Engineer: The target is an ANTAR domain-containing protein from Actinomycetes: MNDDDQEFVEHWCMQVGTRAVSGSPLLGLAGLCLGHTARRFGHLSDEALALAQSLAARAEVDPSDVDGRALDGLDDVRSFLHLW

The starting design is a 79-residue minibinder: SLSKEEIRKAARKAKEAALEDKASGELSDEEADRIIELLDKVIAEGTLDAIYKLLEKGDLSPTDEAALLAVMFQIPDLQ

The two are predicted to dock like this:
């Protein structure tokens, strides 16, 4: 695994996940991609982890805000990072 | 709302950008070629469904997924 690849991935997931408007399908996809990142690299930065949790929480509260793919992403984060 | 032709136009514009990023070295040849392959499917179909299906199945590396997120974020109706 190349550390530069993970920085690139987290950067764009963060840019998209913090900037897309409510209801955008890109919010769910950003969360899902963070889950795939955790699966591939076995680690997320603190900022990326916080975003994955925030997008999933938003999806639980209102699926029309962030779709359920963010929940799938957080499931992968939990599974592959063994944090809780 | 986006017609098929509006989606195709956005995908062609993104393909030109990916080719420029490949030429400048901002994307590796492998990254650019995978992005272009998926954009060609969008151009052919006029929908983003092929990309969404691949992202959901995990058939792409996270690097390729992130590049596609970055490109799709530039499509105005997806932001």
């Amino acid at each position: 695994m190349n550390d530069d690849d993970q920085e690139f991935v987290e950067h764009w997931c963060m840019q998209v996940g913090t900037r897309a408007v409510s209801g955008s399908p890109l919010l769910g996809l950003a969360g899902l991609c963070l889950g795939h990142t955790a699966r591939r690299f076995g680690h997320l930065s603190d900022e990326a982890l916080a975003l994955a949790q925030s997008l999933a929480a938003r999806a639980e509260v209102d699926p029309s805000d962030v779709d359920g793919r963010a929940l799938d992403g957080l499931d992968d984060v939990r599974s592959f990072l063994h944090l809780w | 709302s986006l017609s098929k032709e509006e989606i195709r136009k956005a995908a062609r514009k993104a393909k030109e950008a990916a080719l420029e990023d490949k030429a400048s070295g901002e994307l590796s040849d492998e990254e650019a070629d995978r992005i272009i392959e998926l954009l060609d499917k969008v151009i052919a179909e006029g929908t983003l469904d092929a990309i969404y299906k691949l992202l959901e199945k995990g058939d792409l590396s996270p690097t390729d997924e992130a590049a596609l997120l970055a490109v799709m974020f530039q499509i105005p109706d997806l932001q």

How does it sit?

Analyst: Every binding effect described here, like every structure, is a computed prediction and not a laboratory measurement. The binder's fourth helix lies across a largely nonpolar target surface that includes Phe8, Val9, Trp12, Val16, Leu26, Leu29 and Cys33. Its third helix meets target Leu29 and Arg69, and its tail forms backbone hydrogen bonds with target Val21 and Ser24. The best design at any point is the parent of the next mutant.

Engineer: What does Glu37Lys + Thr63Ser do to the binder?

Analyst: The modelled interaction gets stronger, and this mutant becomes the parent. Position 37, in helix 2, has no lasting target contact either way. In helix 4, Thr63 rests against target Phe8, whereas serine, a methyl group smaller, only grazes Asp5, Phe8 and Val9. Neither edit can be credited alone.

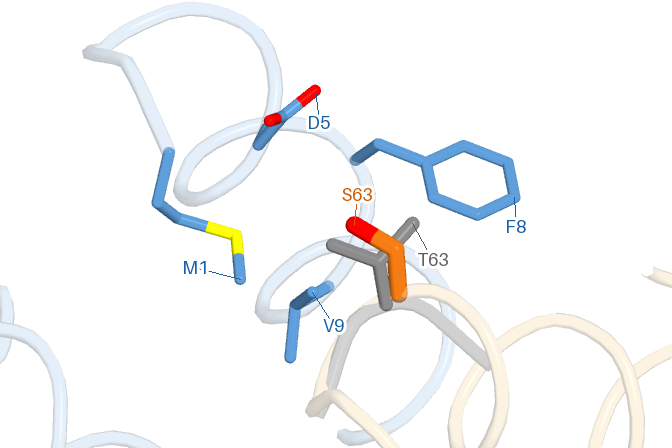
Thr63Ser, with the old side chain gray, the new one orange, and target Met1, Asp5, Phe8 and Val9 blue. Each close-up shows one of several predicted models, with close polar atoms joined by dashes; a bond that most other predictions lack is treated as absent in the text.

Engineer: And Tyr52Ile, in helix 3?

Analyst: It is predicted to be very harmful, so the parent stays. Tyrosine lies against target Leu29 and Arg69, while the mutant cannot be placed reliably. A shorter, branched side chain may fail to span those residues.

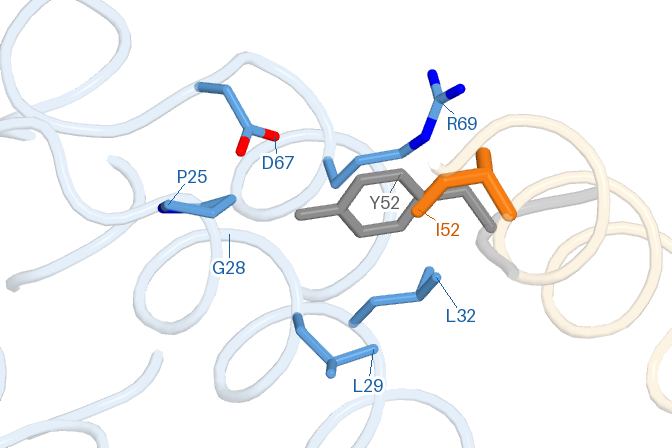
Tyr52Ile laid onto the parent's pose, near target Leu29, Leu32 and Arg69.

Engineer: What about Glu31Ala, in helix 2?

Analyst: That is predicted to stabilize the complex and is kept. Neither side chain holds a steady target contact. Glu31 is near target Asp5 in the starting design, so relief of charge repulsion is possible, but the parent's contacts don't explain the gain. Binder Leu55 also leaves target Leu29.

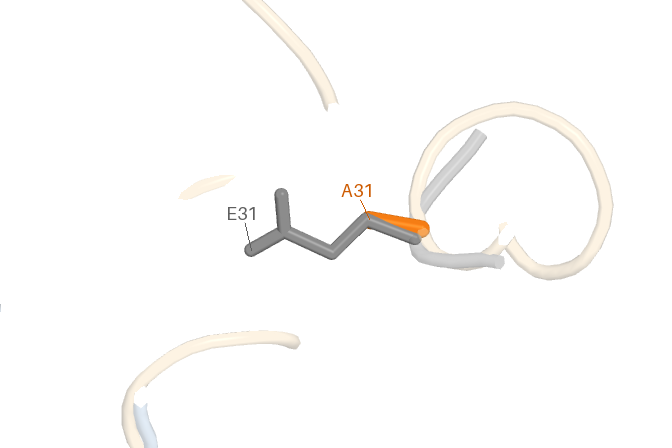
Glu31Ala, with no target residue close enough to draw.

Engineer: How does Gln79Tyr, at the tail's tip, fare?

Analyst: The modelled interaction gets much weaker, and glutamine stays. Gln79 shares a backbone-to-backbone hydrogen bond with target Val21, while the mutant's placement is uncertain. Tyrosine has the same backbone, so its bulk may disturb how the tail settles.

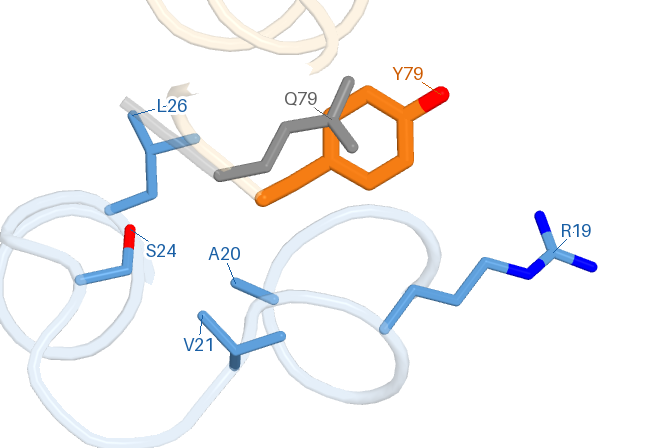
Gln79Tyr beside target Arg19, Val21 and Ser24.

Engineer: And Phe73Tyr, in helix 4?

Analyst: It is predicted to be helpful and carries forward. The ring still covers target Val16, Ala20 and Leu26, though it no longer meets Arg19. The added hydroxyl may suit a partly exposed site, but no new hydrogen bond accounts for the gain.

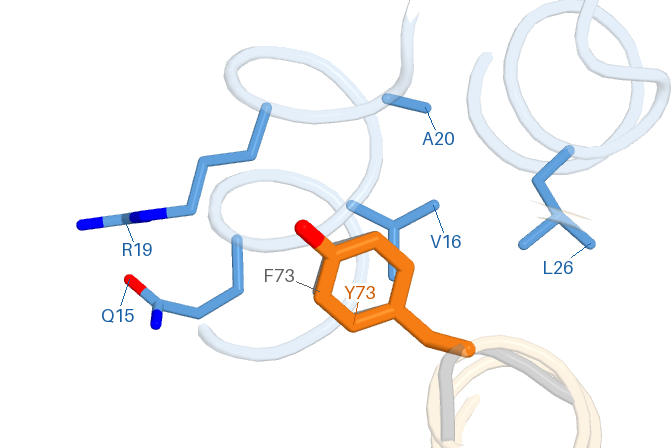
Phe73Tyr among target Val16, Arg19, Ala20 and Leu26.

Engineer: What happens with Leu69Met, on the same helix?

Analyst: It is predicted to destabilize the complex greatly, so leucine remains. Both side chains touch target Cys13, Val16, Leu29, Ala30 and Cys33, but binder Ile51 loses target Leu29. Perhaps the longer, more flexible methionine fits this nonpolar pocket less snugly.

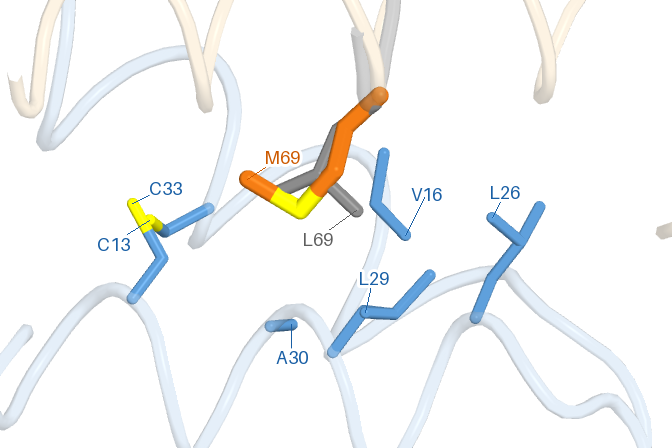
Leu69Met amid target Cys13, Val16, Leu29, Ala30 and Cys33.

Engineer: What of Leu48Phe + Tyr52Gln?

Analyst: The pair is predicted to be very harmful and is dropped. Loop position 48 touches target Pro25 with either residue. At 52, glutamine keeps target Arg69 but loses Leu29, plausibly because an amide covers leucine less well than a ring does. The two effects cannot be separated here.

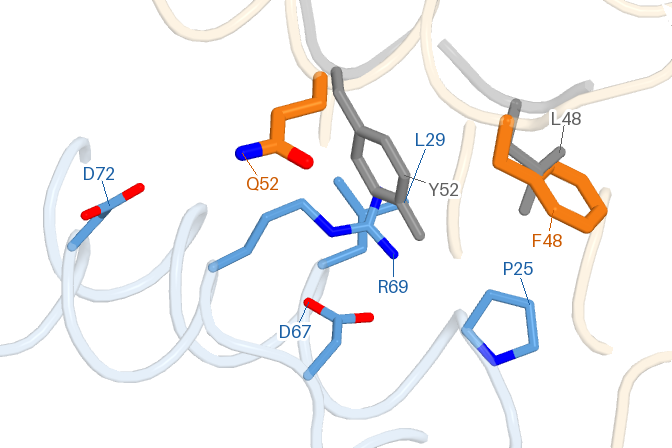
Leu48Phe + Tyr52Gln near target Pro25, Leu29 and Arg69.

Engineer: How about Leu69Ile?

Analyst: The modelled interaction becomes far weaker, leaving the parent unchanged. Isoleucine retains target Val16, Leu29 and Cys33 but misses Cys13 and Ala30. Binder Ile51 and Leu78 also lose their packing on target Leu29 and Leu26, respectively. Branching nearer the backbone seems to fill the pocket poorly, even at equal size.

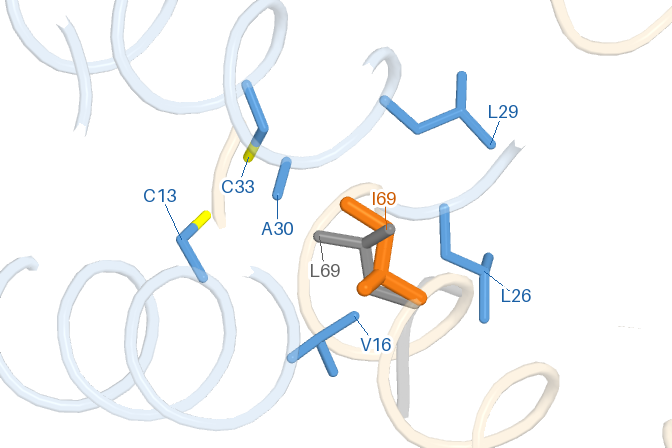
Leu69Ile with target Cys13, Val16, Leu29, Ala30 and Cys33.

Engineer: And Ser63Tyr?

Analyst: It is predicted to destabilize the complex severely, so serine stays. In this parent, serine hydrogen-bonds to the backbone of target Asp3 and Asp5. Tyrosine trades those bonds for packing against target Met1, Asp5 and Phe8. Contacts shift elsewhere too, with binder Leu55 replacing Ile51 on target Leu29, suggesting that the ring nudges the whole binder.

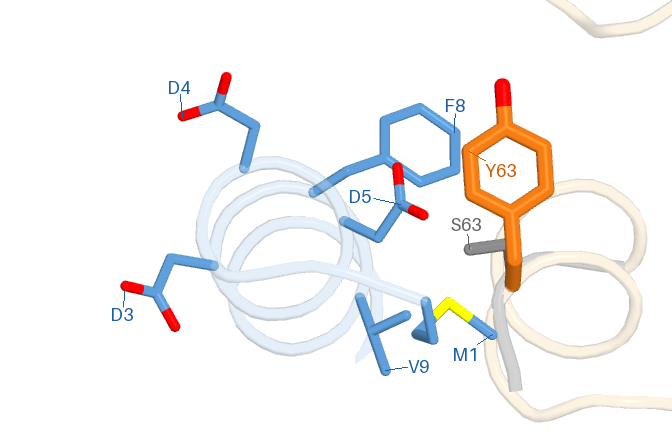
Ser63Tyr beside target Met1, Asp3, Asp5 and Phe8.

Engineer: What does Ile51Ser do in helix 3?

Analyst: It makes the modelled interaction much weaker and is set aside. Isoleucine leans on target Leu29, while small, polar serine finds no lasting partner. Binder Leu55 picks up target Leu29 and binder Tyr73 picks up target Arg19, apparently without making up for that hydrophobic contact.

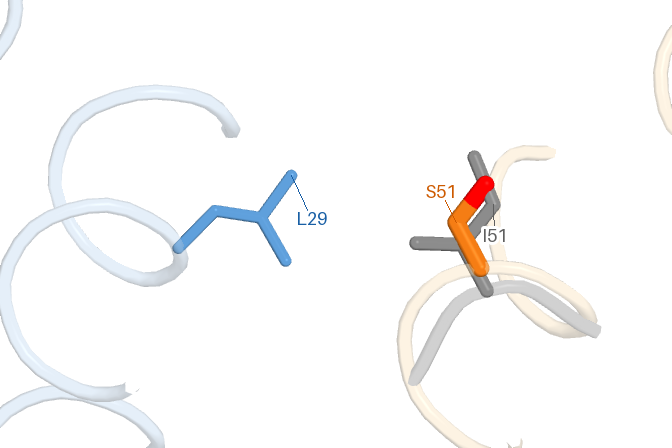
Ile51Ser next to target Leu29.

Engineer: And Glu65Asp, in helix 4?

Analyst: This is predicted to be highly harmful, so glutamate is retained. Both acids hydrogen-bond to target His36, but only glutamate also packs against it. Its extra methylene probably supplies useful reach and surface, which binder Leu55's new contact with target Leu29 does not offset.

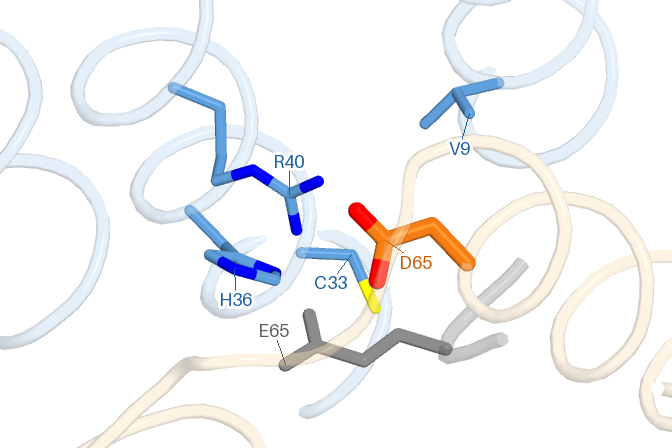
Glu65Asp near target Cys33, His36 and Arg40.

Engineer: What comes of Leu38Val + Leu55Ile?

Analyst: Together they are predicted to stabilize the complex, giving a new parent. Position 38, in helix 2, has no steady target contact before or after. In helix 3, Ile55 keeps leucine's contacts with target Leu32 and His36, while its backbone hydrogen bond moves from His36 to Arg39. Binder Glu65 gains target Cys33. Better seating is plausible, though neither edit is isolated.

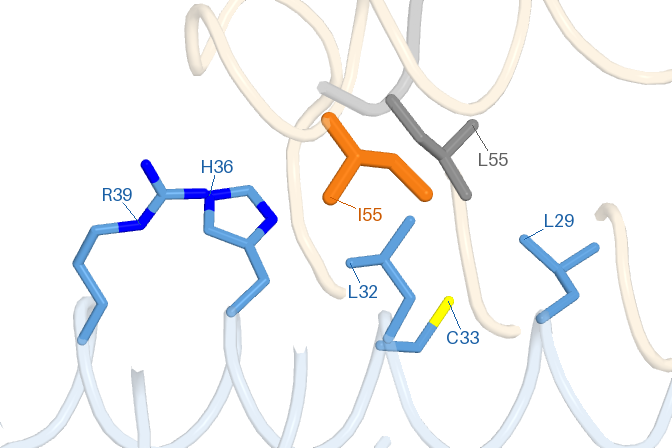
Leu55Ile beside target Leu32, His36 and Arg39.

Engineer: How does Leu78Ala, in the tail, compare?

Analyst: The modelled interaction weakens sharply, and leucine stays. Leu78 rests on target Leu26 and makes a backbone hydrogen bond to Ser24, whereas alanine only brushes both. Binder Gln79 also loses its bond to target Val21, so leucine likely anchors the tail. A salt bridge gained between binder Glu56 and target Arg69 does not compensate.

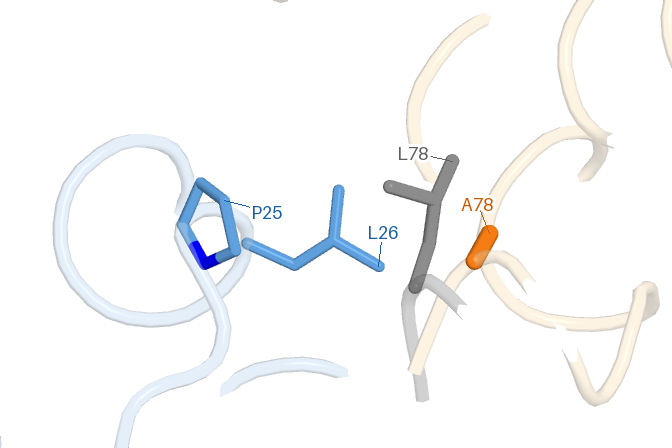
Leu78Ala near target Pro25 and Leu26.

Engineer: What about Tyr52Trp?

Analyst: It is predicted to be very harmful and is not kept. Tyrosine here touches target Leu29, Leu32 and Arg69; tryptophan adds Pro25 and Gly28 but gives up Leu32. Binder Ile51 and Leu78 lose their packing as well. The larger ring may win its contacts by displacing others.

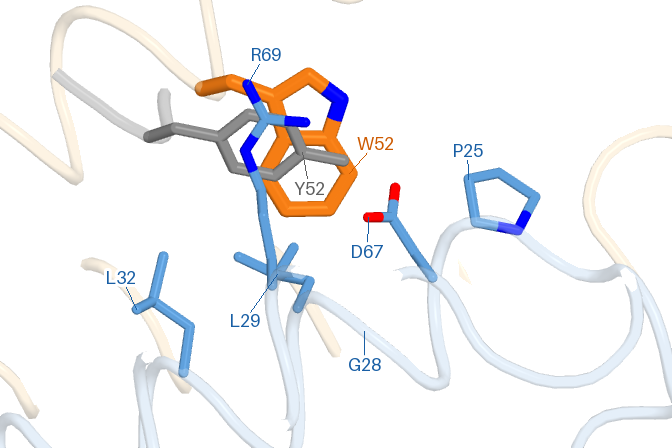
Tyr52Trp among target Pro25, Gly28, Leu29, Leu32 and Arg69.

Engineer: And Tyr52Ile on the current parent?

Analyst: Again the modelled interaction gets far weaker, so tyrosine remains. Isoleucine scarcely reaches target Leu29 and Arg69 and misses Leu32. Binder Ile51 loses target Leu29, and binder Ile55 loses target His36. Tyrosine's size and flat shape seem to help seat the whole helix.

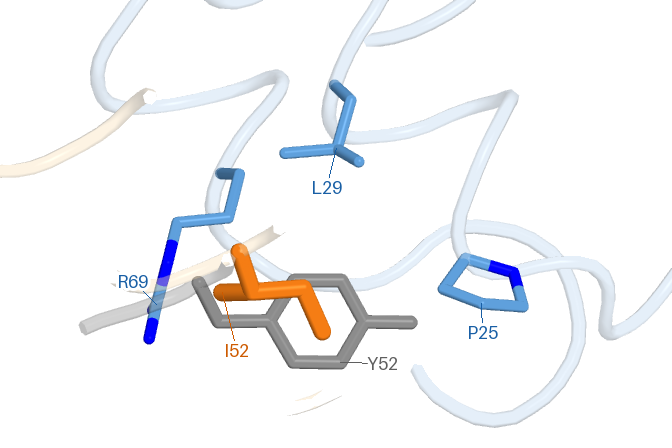
Tyr52Ile with the old binder laid onto the new pose, near target Pro25, Leu29 and Arg69.

Engineer: What does Leu69Glu do?

Analyst: It is predicted to destabilize the complex heavily and is discarded. Leucine fills the pocket lined by target Cys13, Val16, Leu29, Ala30 and Cys33, while this mutant has no dependable placement. Burying a charge there would probably cost hydration without supplying a partner.

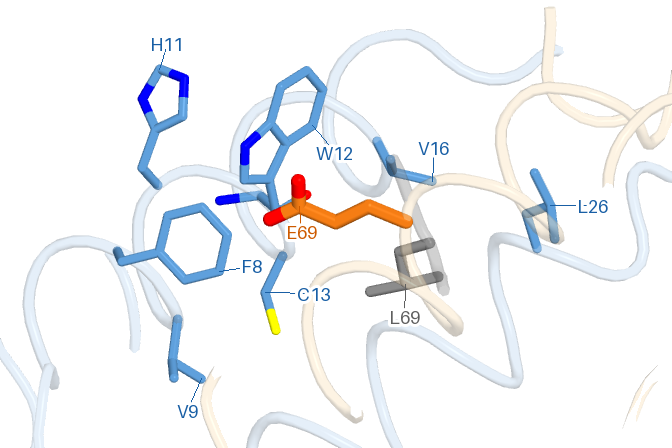
Leu69Glu laid onto the parent's pose, near target Trp12, Cys13 and Val16.

Engineer: And Ser63Pro + Ala66Leu, both in helix 4?

Analyst: The combination is predicted to be very harmful, so the parent stands. Ser63 only skims the target in this parent, and Ala66 sits against target Phe8 and Val9. The mutant's binding arrangement is unresolved. Proline could alter the helix's start, or leucine could crowd the target, but neither can be blamed alone.

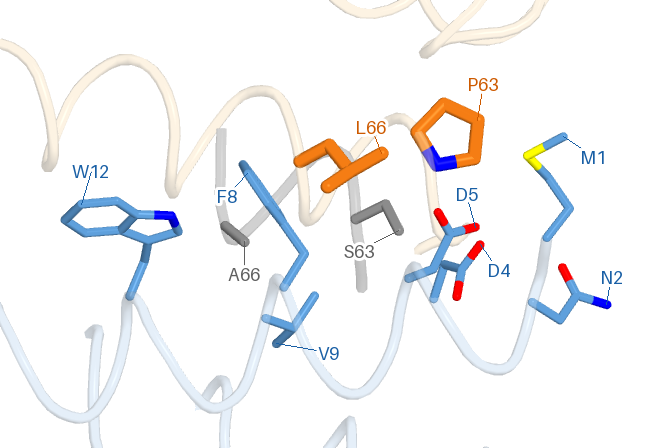
Ser63Pro + Ala66Leu near target Asp5, Phe8, Val9 and Trp12.

Engineer: Where does that leave the design?

Analyst: The best overall carries Glu31Ala + Glu37Lys + Leu38Val + Leu55Ile + Thr63Ser + Phe73Tyr. Its modelled interaction is much stronger than the starting design's, and its interface is confidently predicted. Its sequence is: SLSKEEIRKAARKAKEAALEDKASGELSDEAADRIIKVLDKVIAEGTLDAIYKLIEKGDLSPSDEAALLAVMYQIPDLQ

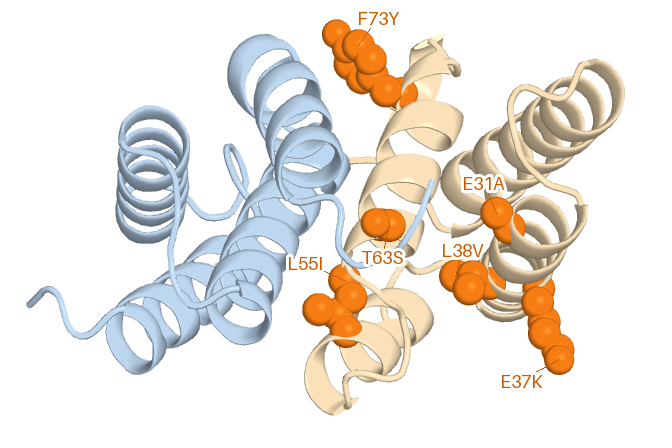
The final complex, with the target pale blue, the binder pale orange and side chains that differ from the start as orange spheres.

Engineer: What does this target want from a binder?

Analyst: The predictions favor closely fitted nonpolar packing. On the binder, that means leucine at 69 for the pocket between target Cys13 and Cys33, isoleucine at 51 and tyrosine at 52 over target Leu29, and tyrosine at 73 over target Val16, Ala20 and Leu26. Binder Pro62, Ala66, Ala70 and Met72 complete the helical face, and Ile55 meets target Leu32 and His36.

Around that core, they favor glutamate at 65 to reach target His36, and a Leu78 and Gln79 tail that covers target Leu26 and makes backbone hydrogen bonds. Small residues appear to suit binder positions 31 and 63. They disfavor reshaping or charging position 69, swapping Tyr52 for a smaller or larger residue, trimming 51, 65 or 78, and placing tyrosine at 63 or 79. Even conservative swaps at the interface can be predicted to weaken binding greatly.